Reshaping a minibinder's interface with SirA

A protein surface that mixes oily and charged groups poses a double problem: a binder has to cover the hydrocarbon without stranding the polar atoms beside it. This site on SirA, the sporulation inhibitor of replication from Bacillales, is such a surface, with helices that present aromatic and aliphatic side chains among glutamines, glutamates and arginines. Every structure and outcome described here is a computed prediction, and none is a laboratory measurement.

The target sequence is MRTYTLYLIEDEFAFHYFGRERMFYQLFKEYECSIGNLRTILEMQINYITKPIPKLRLQQLIHQKLNKNKDFHIEEGVYYIKKGSSGSWARLEVNDRFLKLDSKGSYDAETEFFEVLRKCESSFLAVDLDHHKYGWLKPIKERKSV

The starting binder, 93 residues long, is MSKIQKEMLQVLQAMLEQAAHLQQKAEDDPNFDEINEQAIKGFKKLQKQLKALKKAVKKAKTKKEIKKLAKMQKKLFDIKMKLKDRLVKKLEQ

The binder meets SirA with its first and third helices. Each mutant is built on the baseline, meaning the best design so far, and compared with it. All mutations are in the binder.

Against the baseline, E17A+F77L+M81I likely loses on binding by a wide margin. The binder's Phe77 ordinarily sits among SirA's Phe13, Gln45, Tyr48 and Ile49, while Met81 meets target Met23 and Glu17 leans on target Ile41. Shrinking or reshaping all three plausibly leaves gaps, but the mutant has no reliable placement in which to inspect them.

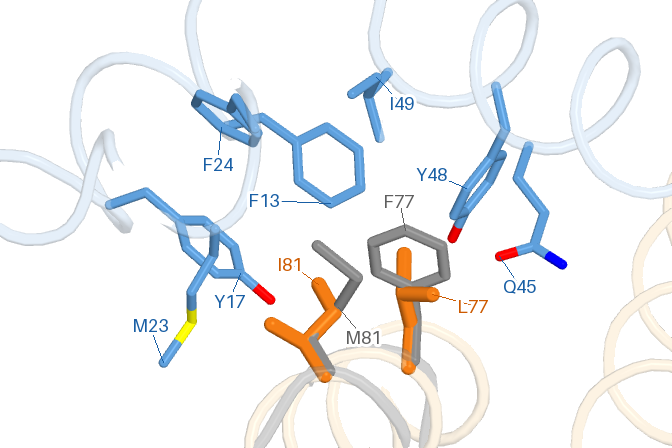
F77L and M81I are overlaid on the earlier pose near target Phe13, Met23 and Tyr48, with old side chains gray, new ones orange and target residues blue. Only one of the repeated predictions is pictured each time, with dashes for its possible hydrogen bonds; the text goes by what most predictions agree on, which may be fewer bonds.

Assuming the binder acquires Q73V+K82Q, the complex is predicted to be much less stable. Val73 still touches SirA's Tyr48, as the glutamine does. Gln82 removes a positive charge near target Arg20 and only grazes Arg20 and Met23. That ought to ease repulsion, so the contacts do not explain the loss.

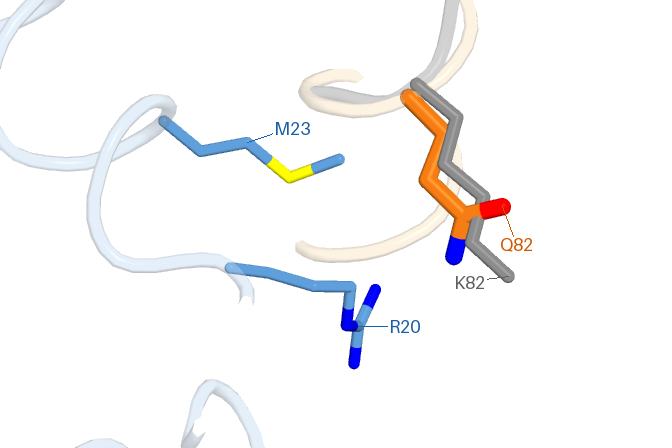
K82Q is shown beside target Arg20 and Met23.

When K80E+D85N is introduced, the modelled complex is far weaker. Glu80 keeps the hydrogen bond that lysine makes to SirA's Gln45. Asn85 stays against target Met23 but, being neutral, gives up the aspartate's salt bridge with target Arg22. That lost pairing is a plausible cause, although the charge reversal at 80 may contribute.

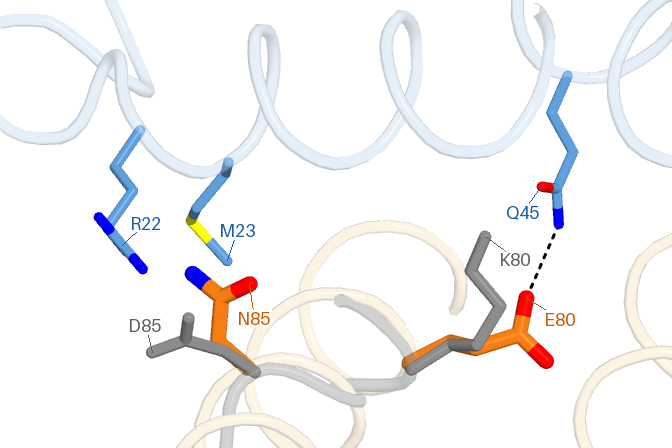
D85N and K80E are shown with target Arg22, Met23 and Gln45.

Judged against the baseline, the F77V+K84Y mutant's predicted hold is much looser. Valine is too short to span the space the phenyl ring occupies, and tyrosine cannot reproduce Lys84's salt bridge with SirA's Glu30. Either could matter, and no dependable pose emerges to distinguish them.

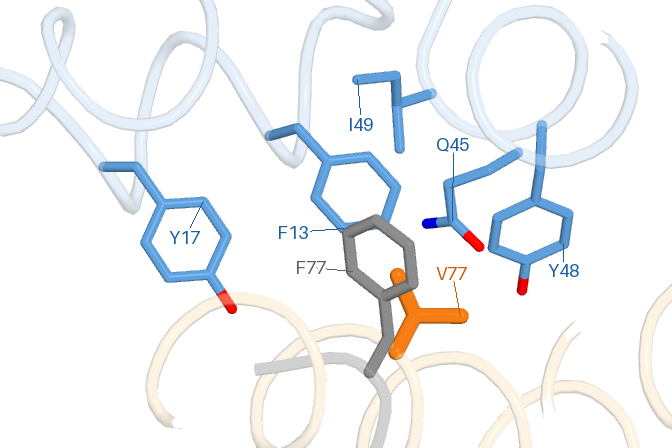
F77V is shown among target Phe13, Tyr17, Gln45, Tyr48 and Ile49.

Q73T+F77Q likely loses heavily on binding. Both original binder residues touch SirA's Tyr48, and the mutant's position on the target is uncertain. Glutamine at 77 would bring a polar amide into largely hydrophobic surroundings, where it could shed water without finding enough partners in return.

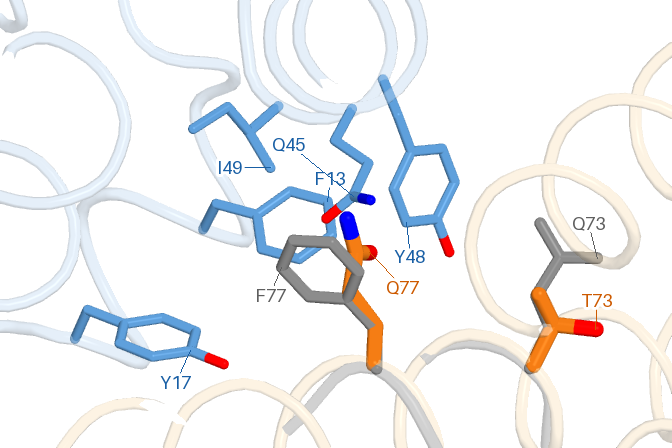
F77Q and Q73T are overlaid on the earlier pose near target Phe13, Tyr48 and Ile49.

With E17D+K82W+D85E, the complex is expected to be far less stable, and its geometry is unresolved. The mutations shorten the side chain against SirA's Ile41, put a bulky ring near target Arg20 and lengthen the acid paired with target Arg22. Both acids keep their charge, so reach or crowding may be the trouble.

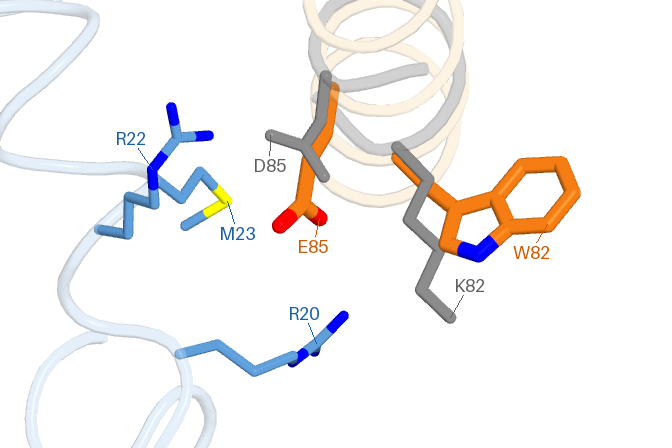
D85E and K82W are shown with target Arg20, Arg22 and Met23.

Introducing F77I+D78S makes the predicted complex much weaker, with no trustworthy docking arrangement. The binder's Asp78 normally hydrogen-bonds to SirA's Tyr17 and forms a salt bridge with Arg20, which serine cannot do as a neutral residue. Isoleucine keeps position 77 hydrophobic but replaces a flat ring with a smaller, branched shape.

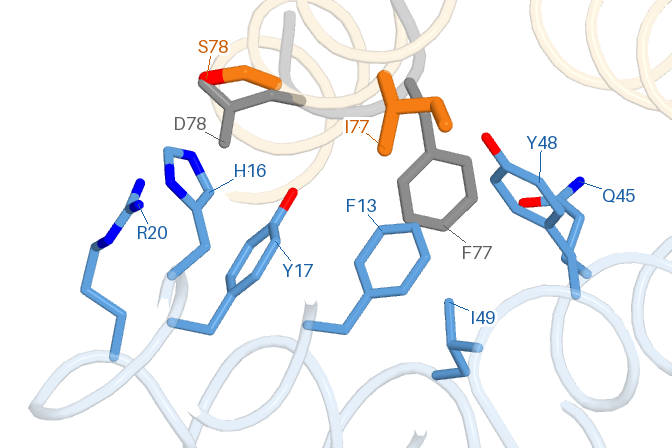
F77I and D78S are overlaid on the earlier pose near target Phe13, Tyr17, Arg20 and Tyr48.

The F77M+E92N mutant's computed hold is far looser than the baseline's, and it too lacks a settled pose. The binder's Glu92 only brushes SirA's Gln26, so suspicion falls mainly on the loss of Phe77. Methionine is oily and flexible, but may be a poor substitute for a rigid ring between target Phe13 and Tyr48.

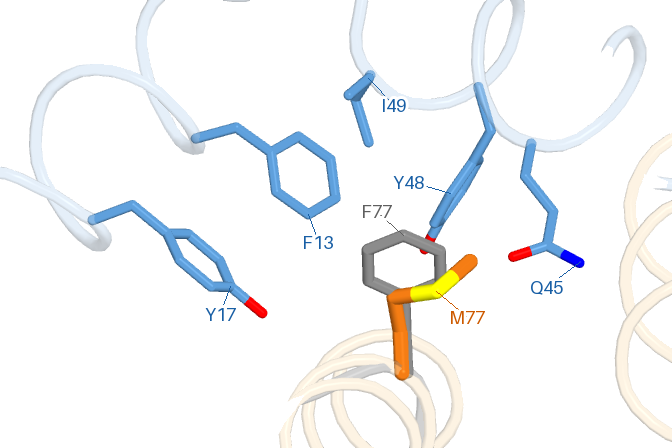
F77M is overlaid on the earlier pose among target Phe13, Gln45, Tyr48 and Ile49.

Against the baseline, Q18S+K82M+D85P likely loses a great deal of binding. Serine may be too short for Gln18's hydrogen bond to SirA's Gln45. Methionine removes the charge near target Arg20, while proline forfeits the salt bridge to Arg22 and tends to disrupt helices. These remain inferences, since the mutant cannot be placed reliably.

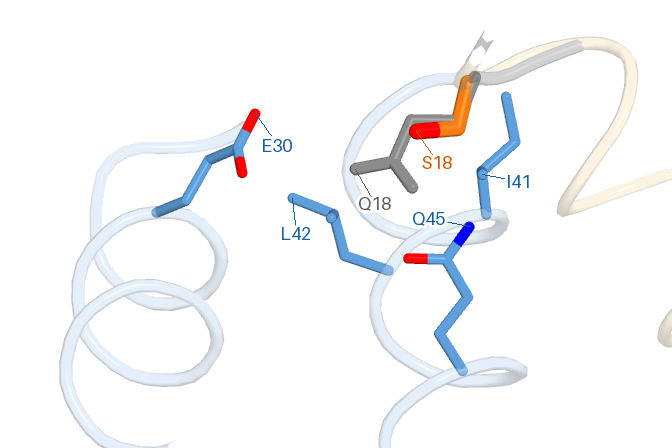
Q18S is shown near target Glu30, Ile41, Leu42 and Gln45.

Assuming the binder acquires Q10N+K89R, the complex is predicted to be less stable. Asn10 still rests against SirA's Met44, and Arg89, like the lysine, holds a positive charge near target Arg22. The contacts are essentially unchanged and offer no clear reason for the decline.

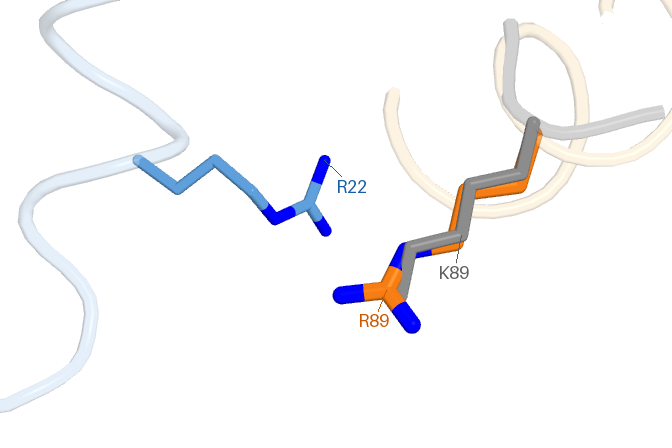
K89R is shown beside target Arg22.

When K54M+K82R is introduced, the modelled complex is tighter, and this mutant becomes the baseline. Position 54, on the binder's second helix, makes no lasting target contact with either side chain. Arg82 remains a positive charge close to SirA's Arg20. The contacts do not account for the gain, and neither mutation can be credited alone.

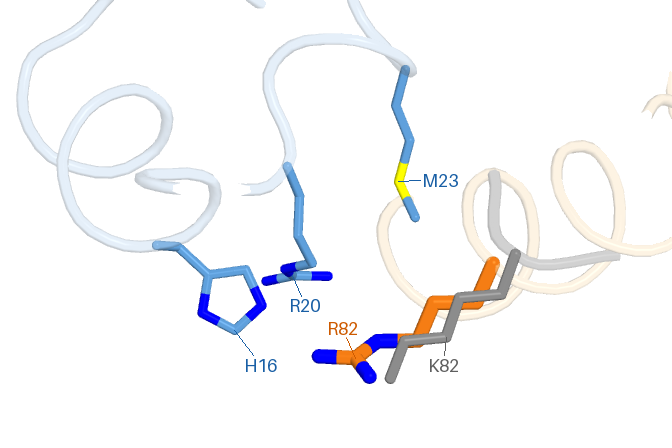
K82R is shown with target His16, Arg20 and Met23.

Judged against this new baseline, M15Y+D78L+D85E has a much looser predicted hold and no credible pose. Leucine cannot supply Asp78's hydrogen bonds to SirA's His16 and Tyr17 or its salt bridge to Arg20. The acid facing target Arg22 is lengthened again, and a large ring replaces Met15, which only skims target Gln45. Stripping a partner from three polar target residues looks costly, though it is not tested alone.

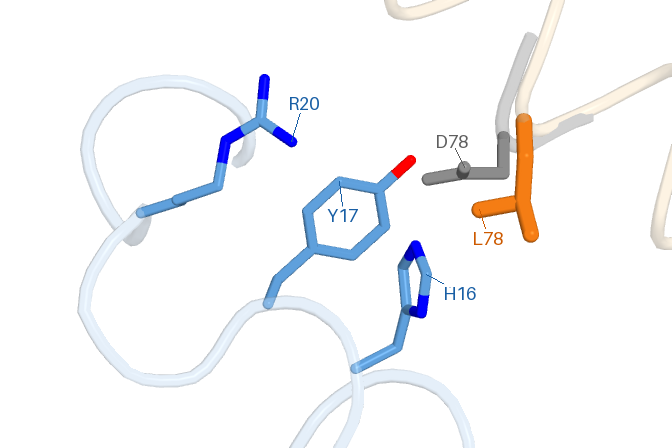
D78L is shown with target His16, Tyr17 and Arg20.

A14S+D28E+R82Q likely wins on binding, and all three mutations are carried forward. Ser14 keeps alanine's contact with SirA's Ile41 and trades the one with Met44 for a hydrogen bond to Gln45. Gln82 removes the like charge beside target Arg20, and the binder's Lys74 gains contact with target Phe13. Position 28 stays off the interface. The new bond and the eased repulsion could both help. Gln82 also appears in the unsuccessful Q73V+K82Q, which suggests that Val73 or the different background is responsible there.

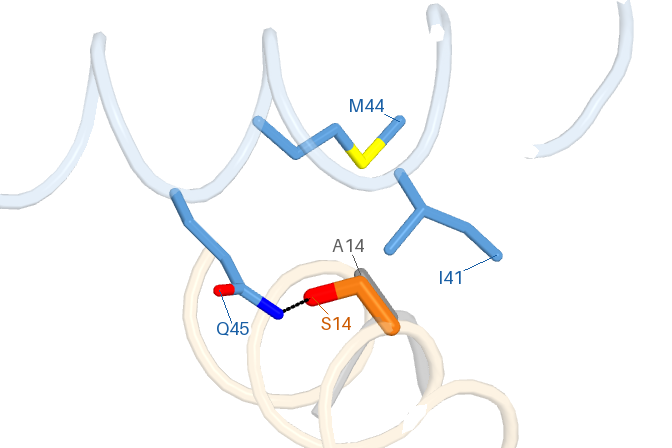
A14S is shown with target Ile41, Met44 and Gln45.

With S14A+Q18H, the complex is expected to be more stable, making this the next baseline. Ala14 gives up serine's hydrogen bond and again touches both Ile41 and Met44 of SirA. His18 keeps glutamine's hydrogen bond to target Gln45, adds one to Glu30, and lies against both residues and Leu42. An imidazole ring suits such a mixed spot, offering two polar nitrogens and a flat surface.

Elsewhere, the binder's Met15, His21 and Met81 gain contacts with target Gln45, Leu38 and Leu27 respectively, while Gln10 eases away from Met44. The richer network suggests that histidine drives the gain, although it arrives together with the reversion.

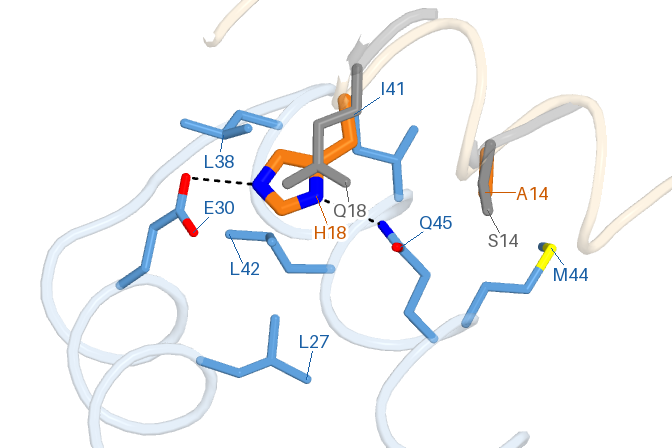
Q18H and S14A are shown with target Glu30, Ile41, Leu42, Met44 and Gln45.

Once V11R+K74N is introduced, the predicted complex is far weaker. Arg11 keeps valine's contact with SirA's Tyr48. Asn74 hydrogen-bonds to target Glu12 and Tyr48, but lacks lysine's salt bridge with Glu12 and its contact with Phe13. The binder also loses Met15's contact with target Gln45, Lys84's packing against Glu30 and a salt bridge from Glu92 to Arg22. The new hydrogen bonds apparently cannot offset these losses.

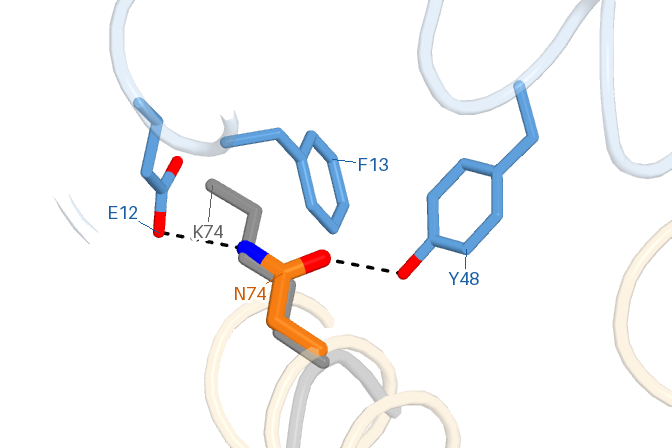
K74N is shown with target Glu12, Phe13 and Tyr48.

The F77Y+V88T mutant's modelled hold is much looser, and the binder sits differently on SirA. Of the phenylalanine's partners, Tyr77 retains only target Tyr48, losing Phe13, Gln45 and Ile49. Thr88 drops valine's faint contact with target Arg22 and Gln26. Perhaps the space around the ring has no room or partner for an added hydroxyl.

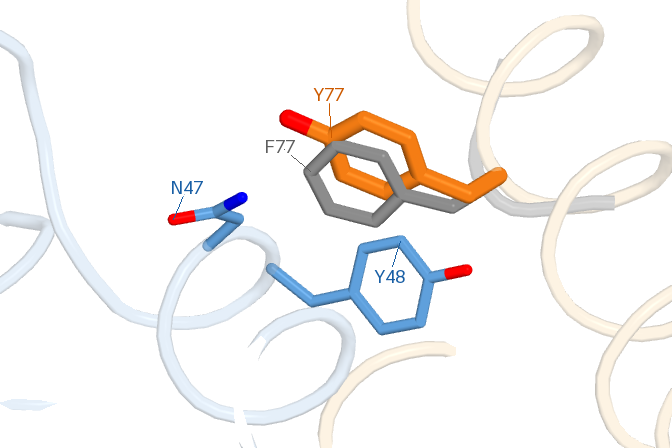
F77Y is shown near target Asn47 and Tyr48, with the old binder overlaid on the new pose.

Against the baseline, K89R+E92L likely ties on binding and is not adopted. Arg89 remains a like charge near SirA's Arg22 but loses lysine's packing there, and Leu92 gives up the salt bridge to the same arginine. The binder's Lys74 gains a backbone hydrogen bond with target Tyr48. Either the changes balance or this salt bridge at the helix end contributes little.

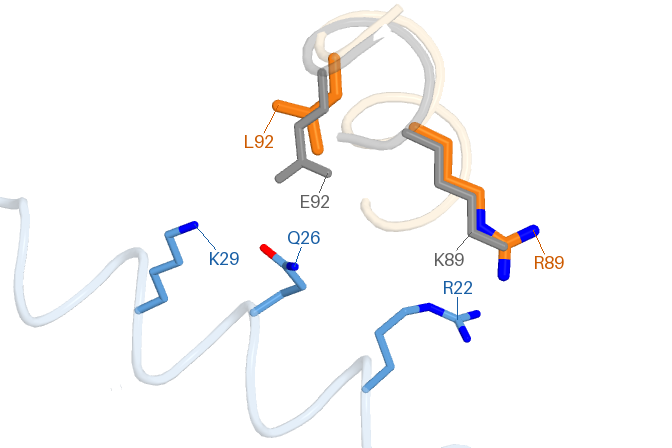
K89R and E92L are shown near target Arg22, Gln26 and Lys29.

Assuming the binder acquires A14I+Q82I+D85G, the complex is predicted to be far less stable, with an altered pose. Residue 14 leaves SirA's Ile41 and Met44 for Tyr17 and Met23, while Ile82 and Gly85 make no lasting target contact. Isoleucine may be too bulky for alanine's place, and glycine both removes the acid facing target Arg22 and tends to loosen a helix.

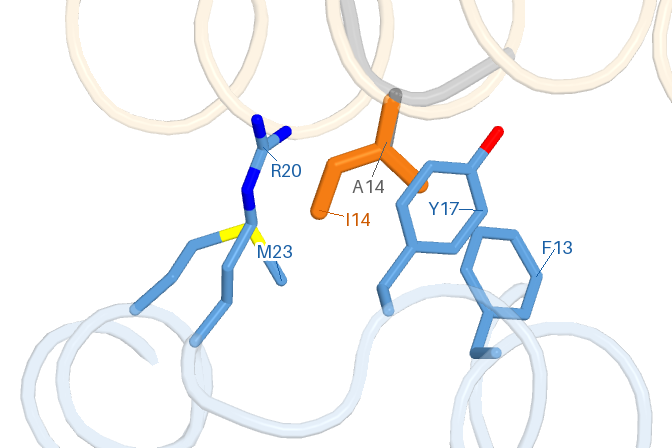
A14I is shown near target Phe13, Tyr17, Arg20 and Met23, with the old binder overlaid on the new pose.

When Q10E+A14S+P30E is introduced, predicted binding is essentially no different, so the baseline stays. Glu10 leans more fully on SirA's Met44. Ser14 keeps the contacts with target Ile41 and Met44 and adds a backbone hydrogen bond with Gln45, while the binder's loop position 30 remains off the interface. Alanine and serine both seem to fit at 14.

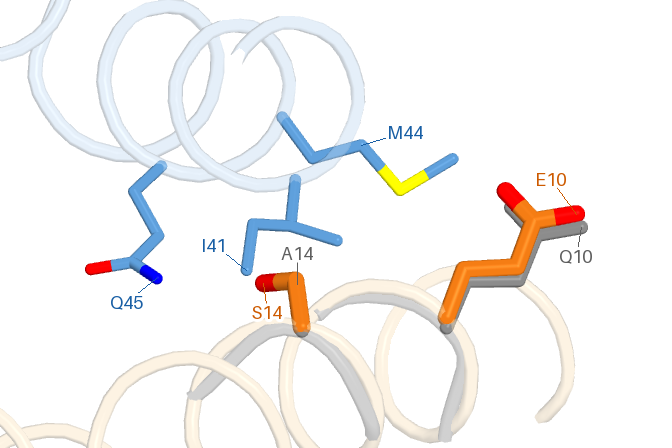
A14S and Q10E are shown with target Ile41, Met44 and Gln45.

The best design is therefore the one reached with S14A+Q18H. It differs from the start by Q18H+D28E+K54M+K82Q and is predicted to bind far better, through a confidently modelled interface.

Its sequence is MSKIQKEMLQVLQAMLEHAAHLQQKAEEDPNFDEINEQAIKGFKKLQKQLKALMKAVKKAKTKKEIKKLAKMQKKLFDIKMQLKDRLVKKLEQ

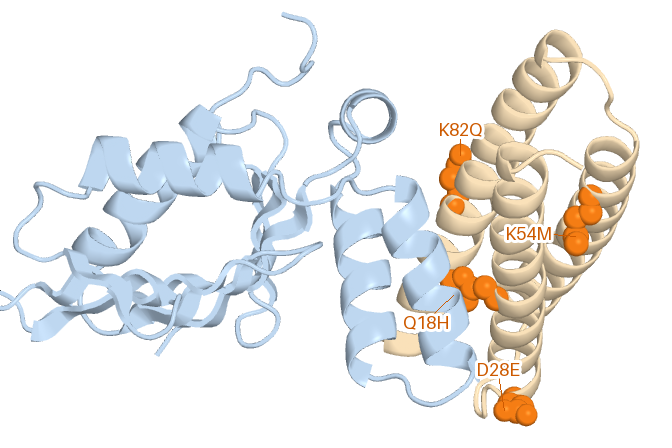
The final complex shows the target in pale blue, the binder in pale orange and the side chains that differ from the start as orange spheres.

For this site, the predictions favor a phenylalanine at binder position 77, set among SirA's Phe13, Gln45, Tyr48 and Ile49. Every mutant replacing it fares much worse, whether the substitute is aliphatic, polar or tyrosine, although each carries other mutations too. Nearby, the favored design keeps Val11 and Gln73 against target Tyr48, and Met81 against Met23 and Leu27. On the first helix, the predictions prefer a small residue at 14, facing target Ile41 and Met44, and a histidine at 18 bridging Glu30 and Gln45.

Around that core, they favor complementary charges: the binder's Lys74 with target Glu12, Asp78 with Arg20, Lys84 with Glu30 and Asp85 with Arg22. Neutral glutamine is accommodated at 82, beside target Arg20, and positions 10, 89 and 92 appear to allow some variation. The changes they argue against are replacing the ring at 77, adding bulk at 14, and disturbing those charge pairs, particularly with a neutral, longer or helix-breaking residue in place of Asp85.